# Reading a nanobody interface on HypA

A histidine at the end of a helix, beside an exposed strand, marks this site. Its ring can lie against a nonpolar side chain or share a hydrogen bond with a polar one. It belongs to our target, the hydrogenase maturation factor HypA from Halobacteria.

Target sequence: MHELSIASRLVDRALSAADEHDADDVEALAIDVGRAAHVNPDQLQFCLETAVDETIAADATIDIETVSPRARCDCGWDGEPDRLEETIAYAPDVRCPDCGKRAELVAGRECRLRSIEIPDANATEASS

Starting nanobody: QVQLAETGGGLVQPGGARTLSCAASESLSFFLAMGWYRQAPGKPRELVAEITSGGTTTYGDSLKGRFTISRDNAANTVNLQMNNLAPEDTALYYCNAIAEALIVLIKYWGQGTQVTVSS

The two are predicted to dock like this:
């Protein structure tokens, strides 16, 4: 997935969430980038700065945090899967180290908007 | 749109006590969590206390049990009781609230109320 397309999607999500809360300004975006997502965080930062231009998020601080892979097994195991390269590059599945069965990757391949910050309304209602 | 109004700041003597209050324009049940942060001049903003809608509380490490956060559903406020105040507690104290829309956390900040602990 191209970093510009990812950035456009994340900004669209931020604007939609802001609209649900009637915000006229977005001061910050916080983004999680999975270490297994094949996304360069520096490239994504640049694309996000471009994608917010001329939006209510144009002046927002953009904070990208990298996220380690996490998997969960029906047997109760929950942790970072072994062999990070194998879970993302070459193997279609993640295996539980406790029981050997297929585990679900629950984090580490996403590019996700975690939060936005919007300014408090002034002391009086600003809506028309 | 959500509004947060802080009250209770001011001058306090060392060893003194103070209660900060944050009134929200929405029912407290609208939020996943509310809390207090503080920022001294030249320092980063730091967590003071947070309380979730389920009542779970979290405190900043440096507070050593001197501060207590609570909800008052009848008054629609979140309160911070601060005891045994020291000059190091001098800061601008901000109310914070967290809601959710479209699987995204929405963070609101108040304007802040100044607490000054004078010698």
């Amino acid at each position: 997935m191209h970093e510009l397309s990812i950035a456009s999607r994340l900004v669209d999500r931020a604007l939609s969430a802001a609209d649900e809360h009637d915000a006229d300004d977005v001061e910050a975006l916080a983004i999680d980038v999975g270490r297994a997502a094949h996304v360069n965080p520096d490239q994504l930062q640049f694309c996000l700065e471009t994608a917010v231009d001329e939006t209510i998020a144009a002046d927002a601080t953009i904070d990208i945090e990298t996220v380690s892979p996490r998997a969960r097994c029906d047997c109760g195991w929950d942790g970072e899967p072994d062999r990070l390269e194998e879970t993302i590059a070459y193997a279609p599945d993640v295996r539980c180290p406790d029981c050997g069965k297929r585990a679900e990757l629950v984090a580490g391949r996403e590019c996700r908007l975690r939060s936005i910050e919007i300014p408090d309304a002034n002391a009086t209602e600003a809506s028309s | 749109q959500v509004q947060l109004a802080e009250t209770g700041g001011g001058l306090v003597q060392p060893g003194g006590a103070r209660t900060l209050s944050c009134a929200a324009s929405e029912s407290l049940s609208f939020f996943l969590a509310m809390g207090w942060y503080r920022q001294a001049p030249g320092k980063p903003r730091e967590l003071v206390a947070e309380i979730t809608s389920g009542g779970t509380t979290t405190y900043g490490d440096s507070l050593k049990g001197r501060f207590t956060i609570s909800r008052d559903n009848a008054a629609n406020t979140v309160n911070l009781q601060m005891n045994n105040l020291a000059p190091e507690d001098t800061a601008l104290y901000y109310c914070n609230a967290i809601a959710e829309a479209l699987i995204v956390l929405i963070k609101y900040w108040g304007q802040g109320t100044q607490v000054t602990v004078s010698s």

Every structure and outcome here comes from computer prediction, not experiment. Numbering runs sequentially along each chain, without an antibody scheme.

The histidine is the target's His21. Beside it, the nanobody's CDR3 loop pairs backbone to backbone with the target strand from Arg114 to Ile118. Substitutions are always in the binder, and the residues they touch are the target's. We compare each design with the template, meaning the best design so far.

## 1. A101H, V104Y, I106T

In the starting template, Ala101 rests on Ala17, Val104 touches Arg13, Ala17, Leu113 and Ser115, and Ile106 meets His21, Ile116 and Ile118. This design comes out far behind in the prediction, with no reliable placement on the target. Crowding and a loss of nonpolar surface are both plausible causes.

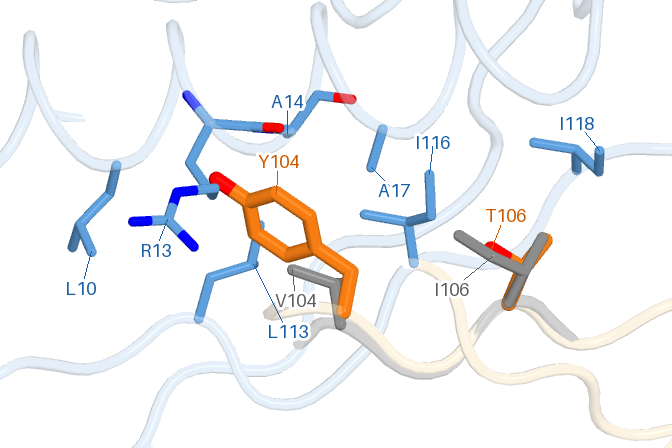
V104Y and I106T overlaid on the template's pose near Ala17, Leu113 and Ile116, with old side chains gray, new ones orange and target residues blue. In every panel, a dashed line is a polar contact in that particular model; only those that persist from model to model count as bonds in the text.

## 2. F30W, E100F, K107R

Phe30 leans on His21, which Glu100 only grazes. Lys107 lies against Glu117 and pairs its backbone with Ile116 and Ile118. The design ranks far lower. Its position is too uncertain to read contacts from, though the added bulk may be hard to accommodate.

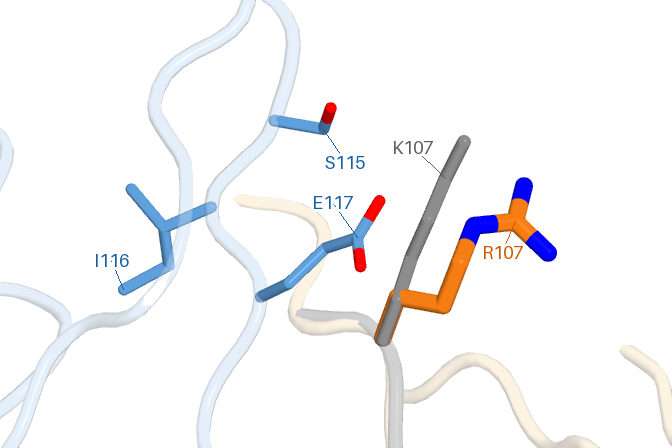
K107R overlaid on the template's pose beside Ser115, Ile116 and Glu117.

## 3. S29D, T52S, I103G

Ser29 and Thr52 make no consistent contact, and Ile103 just brushes Arg13 and Leu113. The design ranks higher and becomes the template. Asp29 and Ser52 remain off the interface, while Gly103 grazes Arg112, so contacts explain little. Glycine may help the loop turn, but its effect is not isolated.

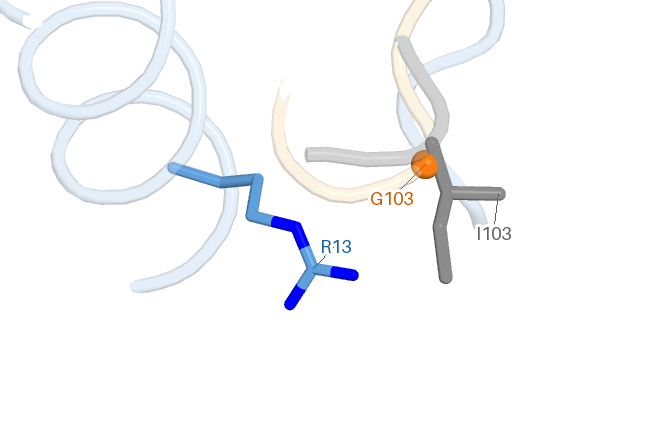
I103G near the target's Arg13.

## 4. E100Y, Y108W

Glu100 skims His21, while Tyr108 hydrogen-bonds to it and touches both it and Ile118. The prediction puts this design behind. Tyr100 finds no lasting partner, and Trp108 keeps the nonpolar contacts without the hydrogen bond. The larger ring seems to offer nothing in exchange.

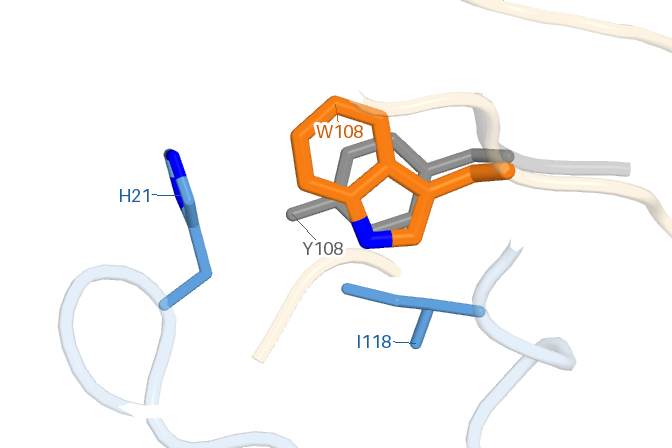
Y108W beside His21 and Ile118.

## 5. F30Y, I106V

Phe30 touches His21, and Ile106 now spans Ala17, His21, Ile116 and Ile118. This pair comes out ahead, and we carry both forward. Tyr30 adds a hydrogen bond to His21. Val106 gives up Ala17 but keeps its other partners; Val104 also leaves Ala17, and Gln1 reaches Ile118. The new bond could help, as could a snugger fit for valine, whose branched shape suits a strand.

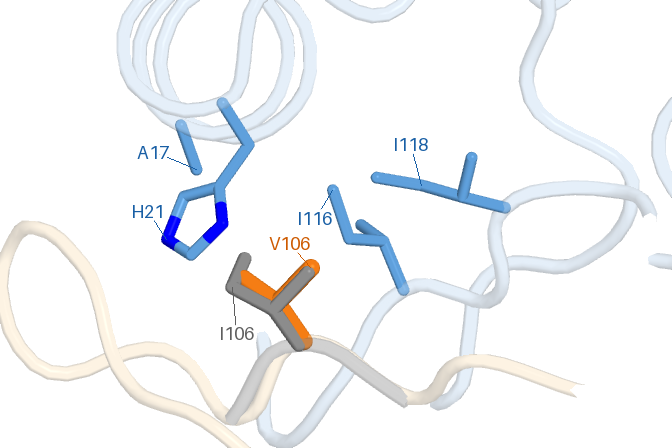
I106V among Ala17, His21, Ile116 and Ile118.

## 6. Y30S, A101L, L102H

Tyr30 bonds to His21, Ala101 touches Ala17 and Glu20, and Leu102 covers Ser16 and Glu20 while its backbone bonds to Arg13. The design ranks lower. Ser30 loses the target, and His102 keeps only the backbone bond. Leu101 extends to His21 and Trp109 gains backbone bonds to Ile118 and Asp120, but these apparently cannot offset the lost cover on the helix.

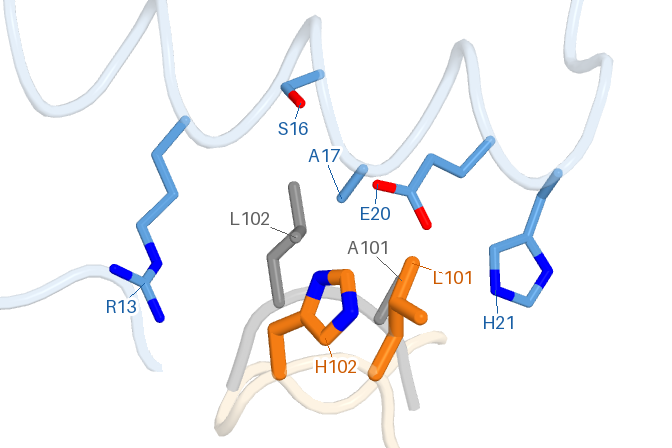
A101L and L102H along Arg13, Ser16, Ala17, Glu20 and His21.

## 7. Y30F, Y108I

Both tyrosines hydrogen-bond to His21 and lie against it, and Tyr108 also touches Ile118. Replacing them puts the design ahead, making it the new template.

Phe30 still rests on His21, while Ile108 touches Ile118 and Asp120. Gln1 leaves Ile118, but the framework gains ground: Val2 pairs its backbone with Ala121, and Leu4 touches Asp120 and bonds to it through the backbone. Perhaps the smaller isoleucine lets this stretch of target settle against the framework. The hydrogen bonds to His21 appear dispensable.

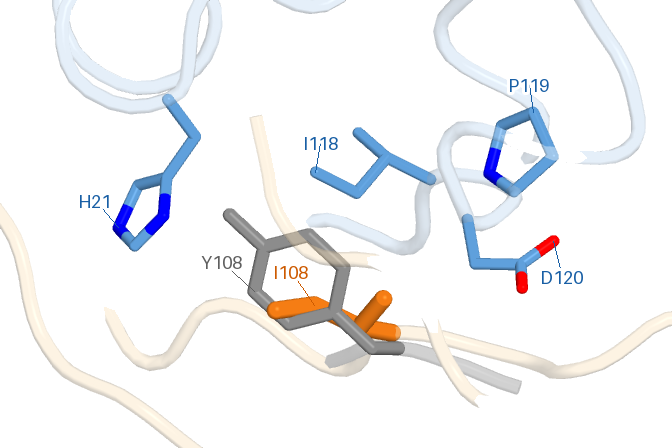
Y108I with His21, Ile118, Pro119 and Asp120.

## 8. A99H, L105F

Ala99 is only just within reach of His21. Leu105 touches Ser115 and pairs its backbone with Arg114 and Ile116. The prediction comes out about level, so the template stays. His99 contacts and hydrogen-bonds to His21, and Phe105 reproduces leucine's contacts. Position 105 probably works mainly through its backbone, and another bond to His21 brings no evident gain.

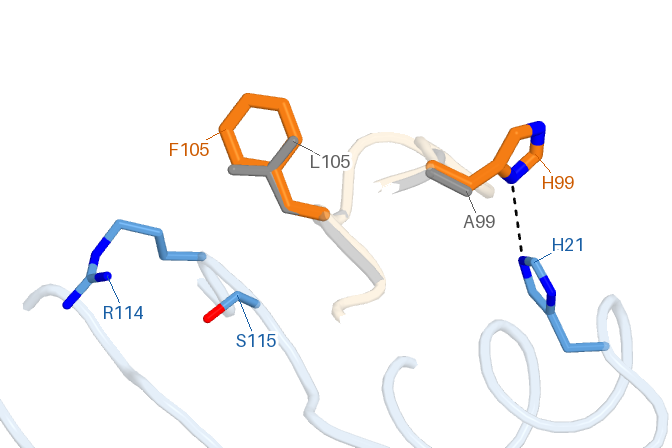
L105F and A99H near His21, Arg114 and Ser115.

## 9. G103I, V106I, I108Y

Gly103 has no regular partner, Val106 sits against His21, Ile116 and Ile118, and Ile108 touches Ile118 and Asp120. Restoring the starting residues leaves the design far behind. Ile103 brushes Leu113, Ile106 adds Ala17, and Tyr108 regains its bond to His21. Although Gln111 reaches Asp120, Val2 and Leu4 lose their links to Ala121 and Asp120, which may account for part of the drop.

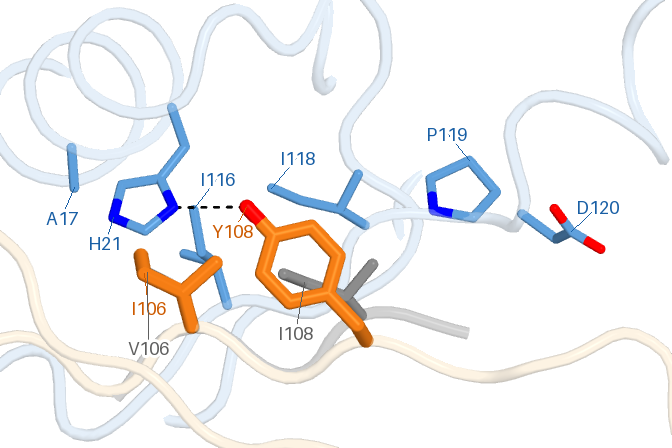
V106I and I108Y with Ala17, His21, Ile116, Ile118 and Asp120.

## 10. A101Y, L102W, V106Y

Ala101 and Leu102 line the helix at Ser16, Ala17 and Glu20, and Val106 bridges His21 and the strand isoleucines. With aromatics at all three, the design ranks much lower. Tyr101 merely grazes His21, and Trp102 retains only the backbone bond to Arg13. Tyr106 bonds to Ala17's backbone but loses Ile118, and Phe30 leaves His21. The rings are probably too large to sit closely here.

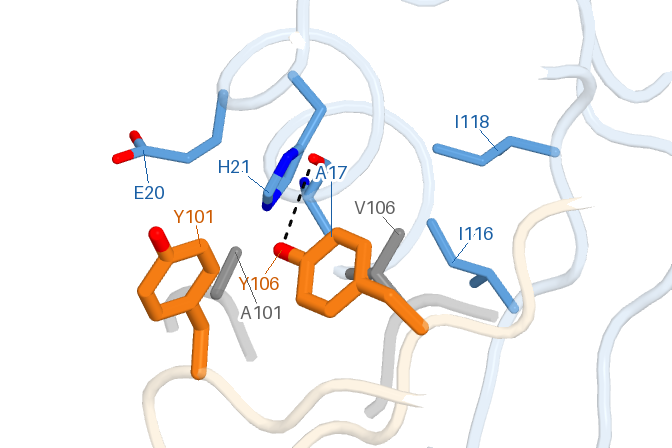
V106Y and A101Y around Ala17, Glu20, His21, Ile116 and Ile118.

## 11. D29S, I108Y

Asp29 has no stable target contact, while Ile108 meets Ile118 and Asp120. This design falls behind in the prediction. Ser29 stays off the interface, and Tyr108 bonds to His21 again. Gln1 shifts from Ala121 to Ile118, Val2 loses its backbone pairing, and Gln3 leaves Asn122. Tyrosine again coincides with a looser framework, though an indirect effect of position 29 remains possible.

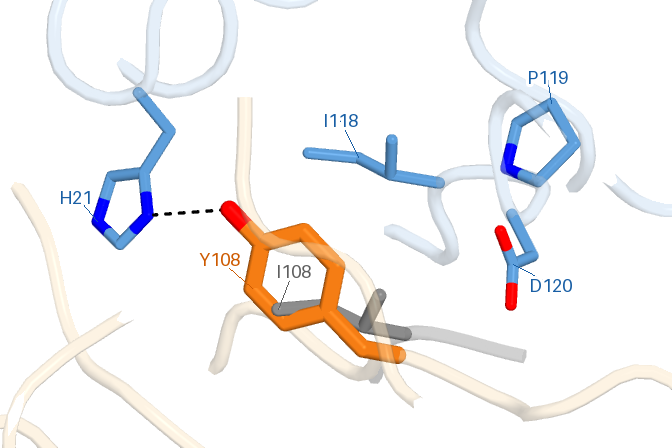
I108Y beside His21, Ile118, Pro119 and Asp120.

## 12. A99S, V106I, I108Y

Ala99 skirts His21, Val106 touches His21, Ile116 and Ile118, and Ile108 rests on Ile118 and Asp120. The design ranks far lower. Ser99 changes little, Ile106 adds Ala17, and Tyr108 bonds to His21. Val104 gains contacts, but Gln3 leaves Asn122, Leu4 stops resting on Asp120, and Trp109 loses its backbone bond to Ile118. Extra bulk at 106 and 108 may disturb the strand pairing.

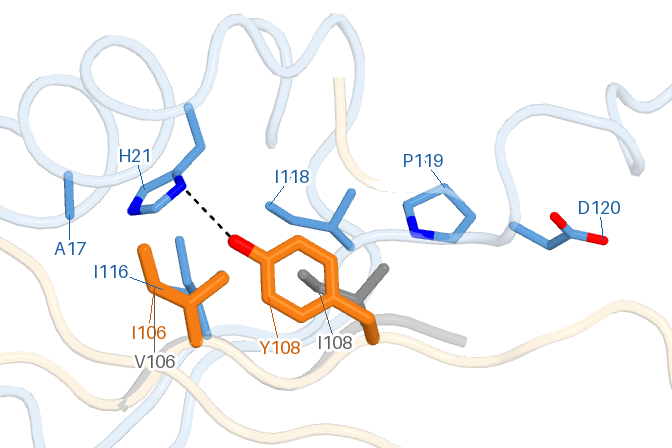
V106I and I108Y near Ala17, His21, Ile116, Ile118 and Asp120.

## 13. V104K, V106D

Val104 touches Arg13, Leu113 and Ser115, and Val106 faces His21, Ile116 and Ile118. The charged pair comes out far behind, and no trustworthy arrangement emerges. Burying charges against leucine and isoleucine is likely costly, because they must shed water with little in return.

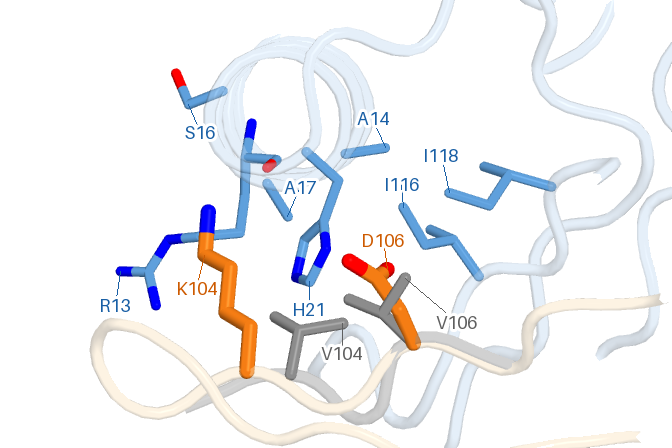
V104K and V106D overlaid on the template's pose near Arg13, Ala17, His21, Ile116 and Ile118.

## 14. V104Y, I108L

Val104 nestles among Arg13, Leu113 and Ser115, while Ile108 contacts Ile118 and Asp120. The result ranks much lower. Tyr104 hydrogen-bonds to Arg13 but loses Ser115. Leu108 keeps only Ile118, and framework links to Asp120, Ala121 and Asn122 drop away. Shape may matter at both positions, since neither newcomer branches next to the backbone as valine and isoleucine do.

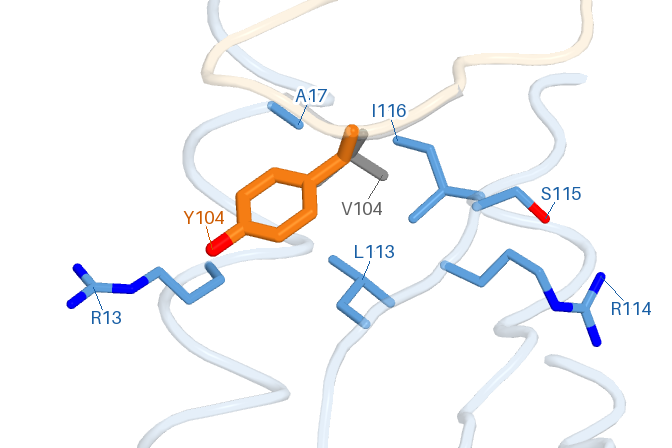
V104Y with Arg13, Ala17, Leu113 and Ser115.

## 15. L105Y, V106L

Leu105 pairs with the strand and touches Ser115, and Val106 reaches His21, Ile116 and Ile118. The prediction places this design behind. Tyr105 preserves leucine's contacts, whereas Leu106 trades Ile118 for Ala17, and Gln3 moves from Asn122 to Ala121. A poorer fit at 106 is the likelier cause.

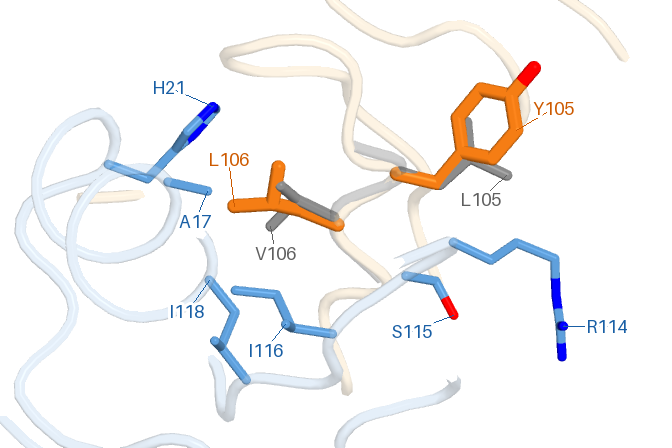
V106L and L105Y near Ala17, His21, Ser115, Ile116 and Ile118.

## 16. L105Y, V106S

Again we begin with Leu105 on Ser115 and Val106 against His21 and the isoleucines. This design ranks far lower. Tyr105 holds the backbone pairing, and Ser106 bonds to His21 but loses both Ile116 and Ile118. Val104 picks up Ala17 and Ile116, while Ala101 leaves Ala17. Only position 106 differs from design 15, so serine fares worse than leucine here, probably because it leaves the nonpolar patch uncovered.

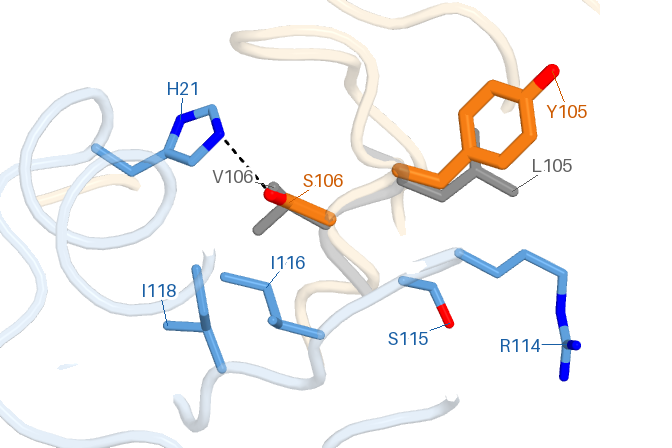
L105Y and V106S beside His21, Ser115, Ile116 and Ile118.

## What HypA asks of a binder

The best overall is design 7, carrying S29D, T52S, I103G, I106V and Y108I. It comes out far ahead of the start, with a confidently predicted interface.

Final nanobody: QVQLAETGGGLVQPGGARTLSCAASESLDFFLAMGWYRQAPGKPRELVAEISSGGTTTYGDSLKGRFTISRDNAANTVNLQMNNLAPEDTALYYCNAIAEALGVLVKIWGQGTQVTVSS

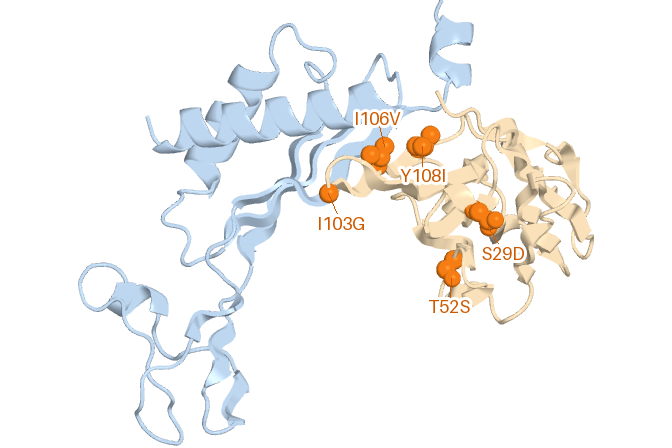
The final complex, with HypA pale blue, the nanobody pale orange and side chains that differ from the start as orange spheres.

The predictions favor a binder that extends the target's sheet. The binder's Leu105, Lys107 and Trp109 supply backbone bonds from Arg114 to Asp120, and framework residues Gln1 to Leu4 and Gln111 meet the stretch from Asp120 to Ala123. Position 105 appears to tolerate an aromatic ring.

Between helix and strand, the preference is for compact, branched, nonpolar side chains: Val104 by Leu113, Val106 against His21, Ile116 and Ile118, and Ile108 by Ile118 and Asp120. Ala101 and Leu102 cover the helix, Phe30 rests on His21, and glycine at 103 may ease the turn.

Since substitutions always came in groups, these assignments remain inferences. The predictions discourage charged residues or aromatics at 104 and 106, small polar residues at 106, and large rings at 101, 102 and 108. They also argue against gaining a hydrogen bond to His21 at the expense of nonpolar fit or framework contact.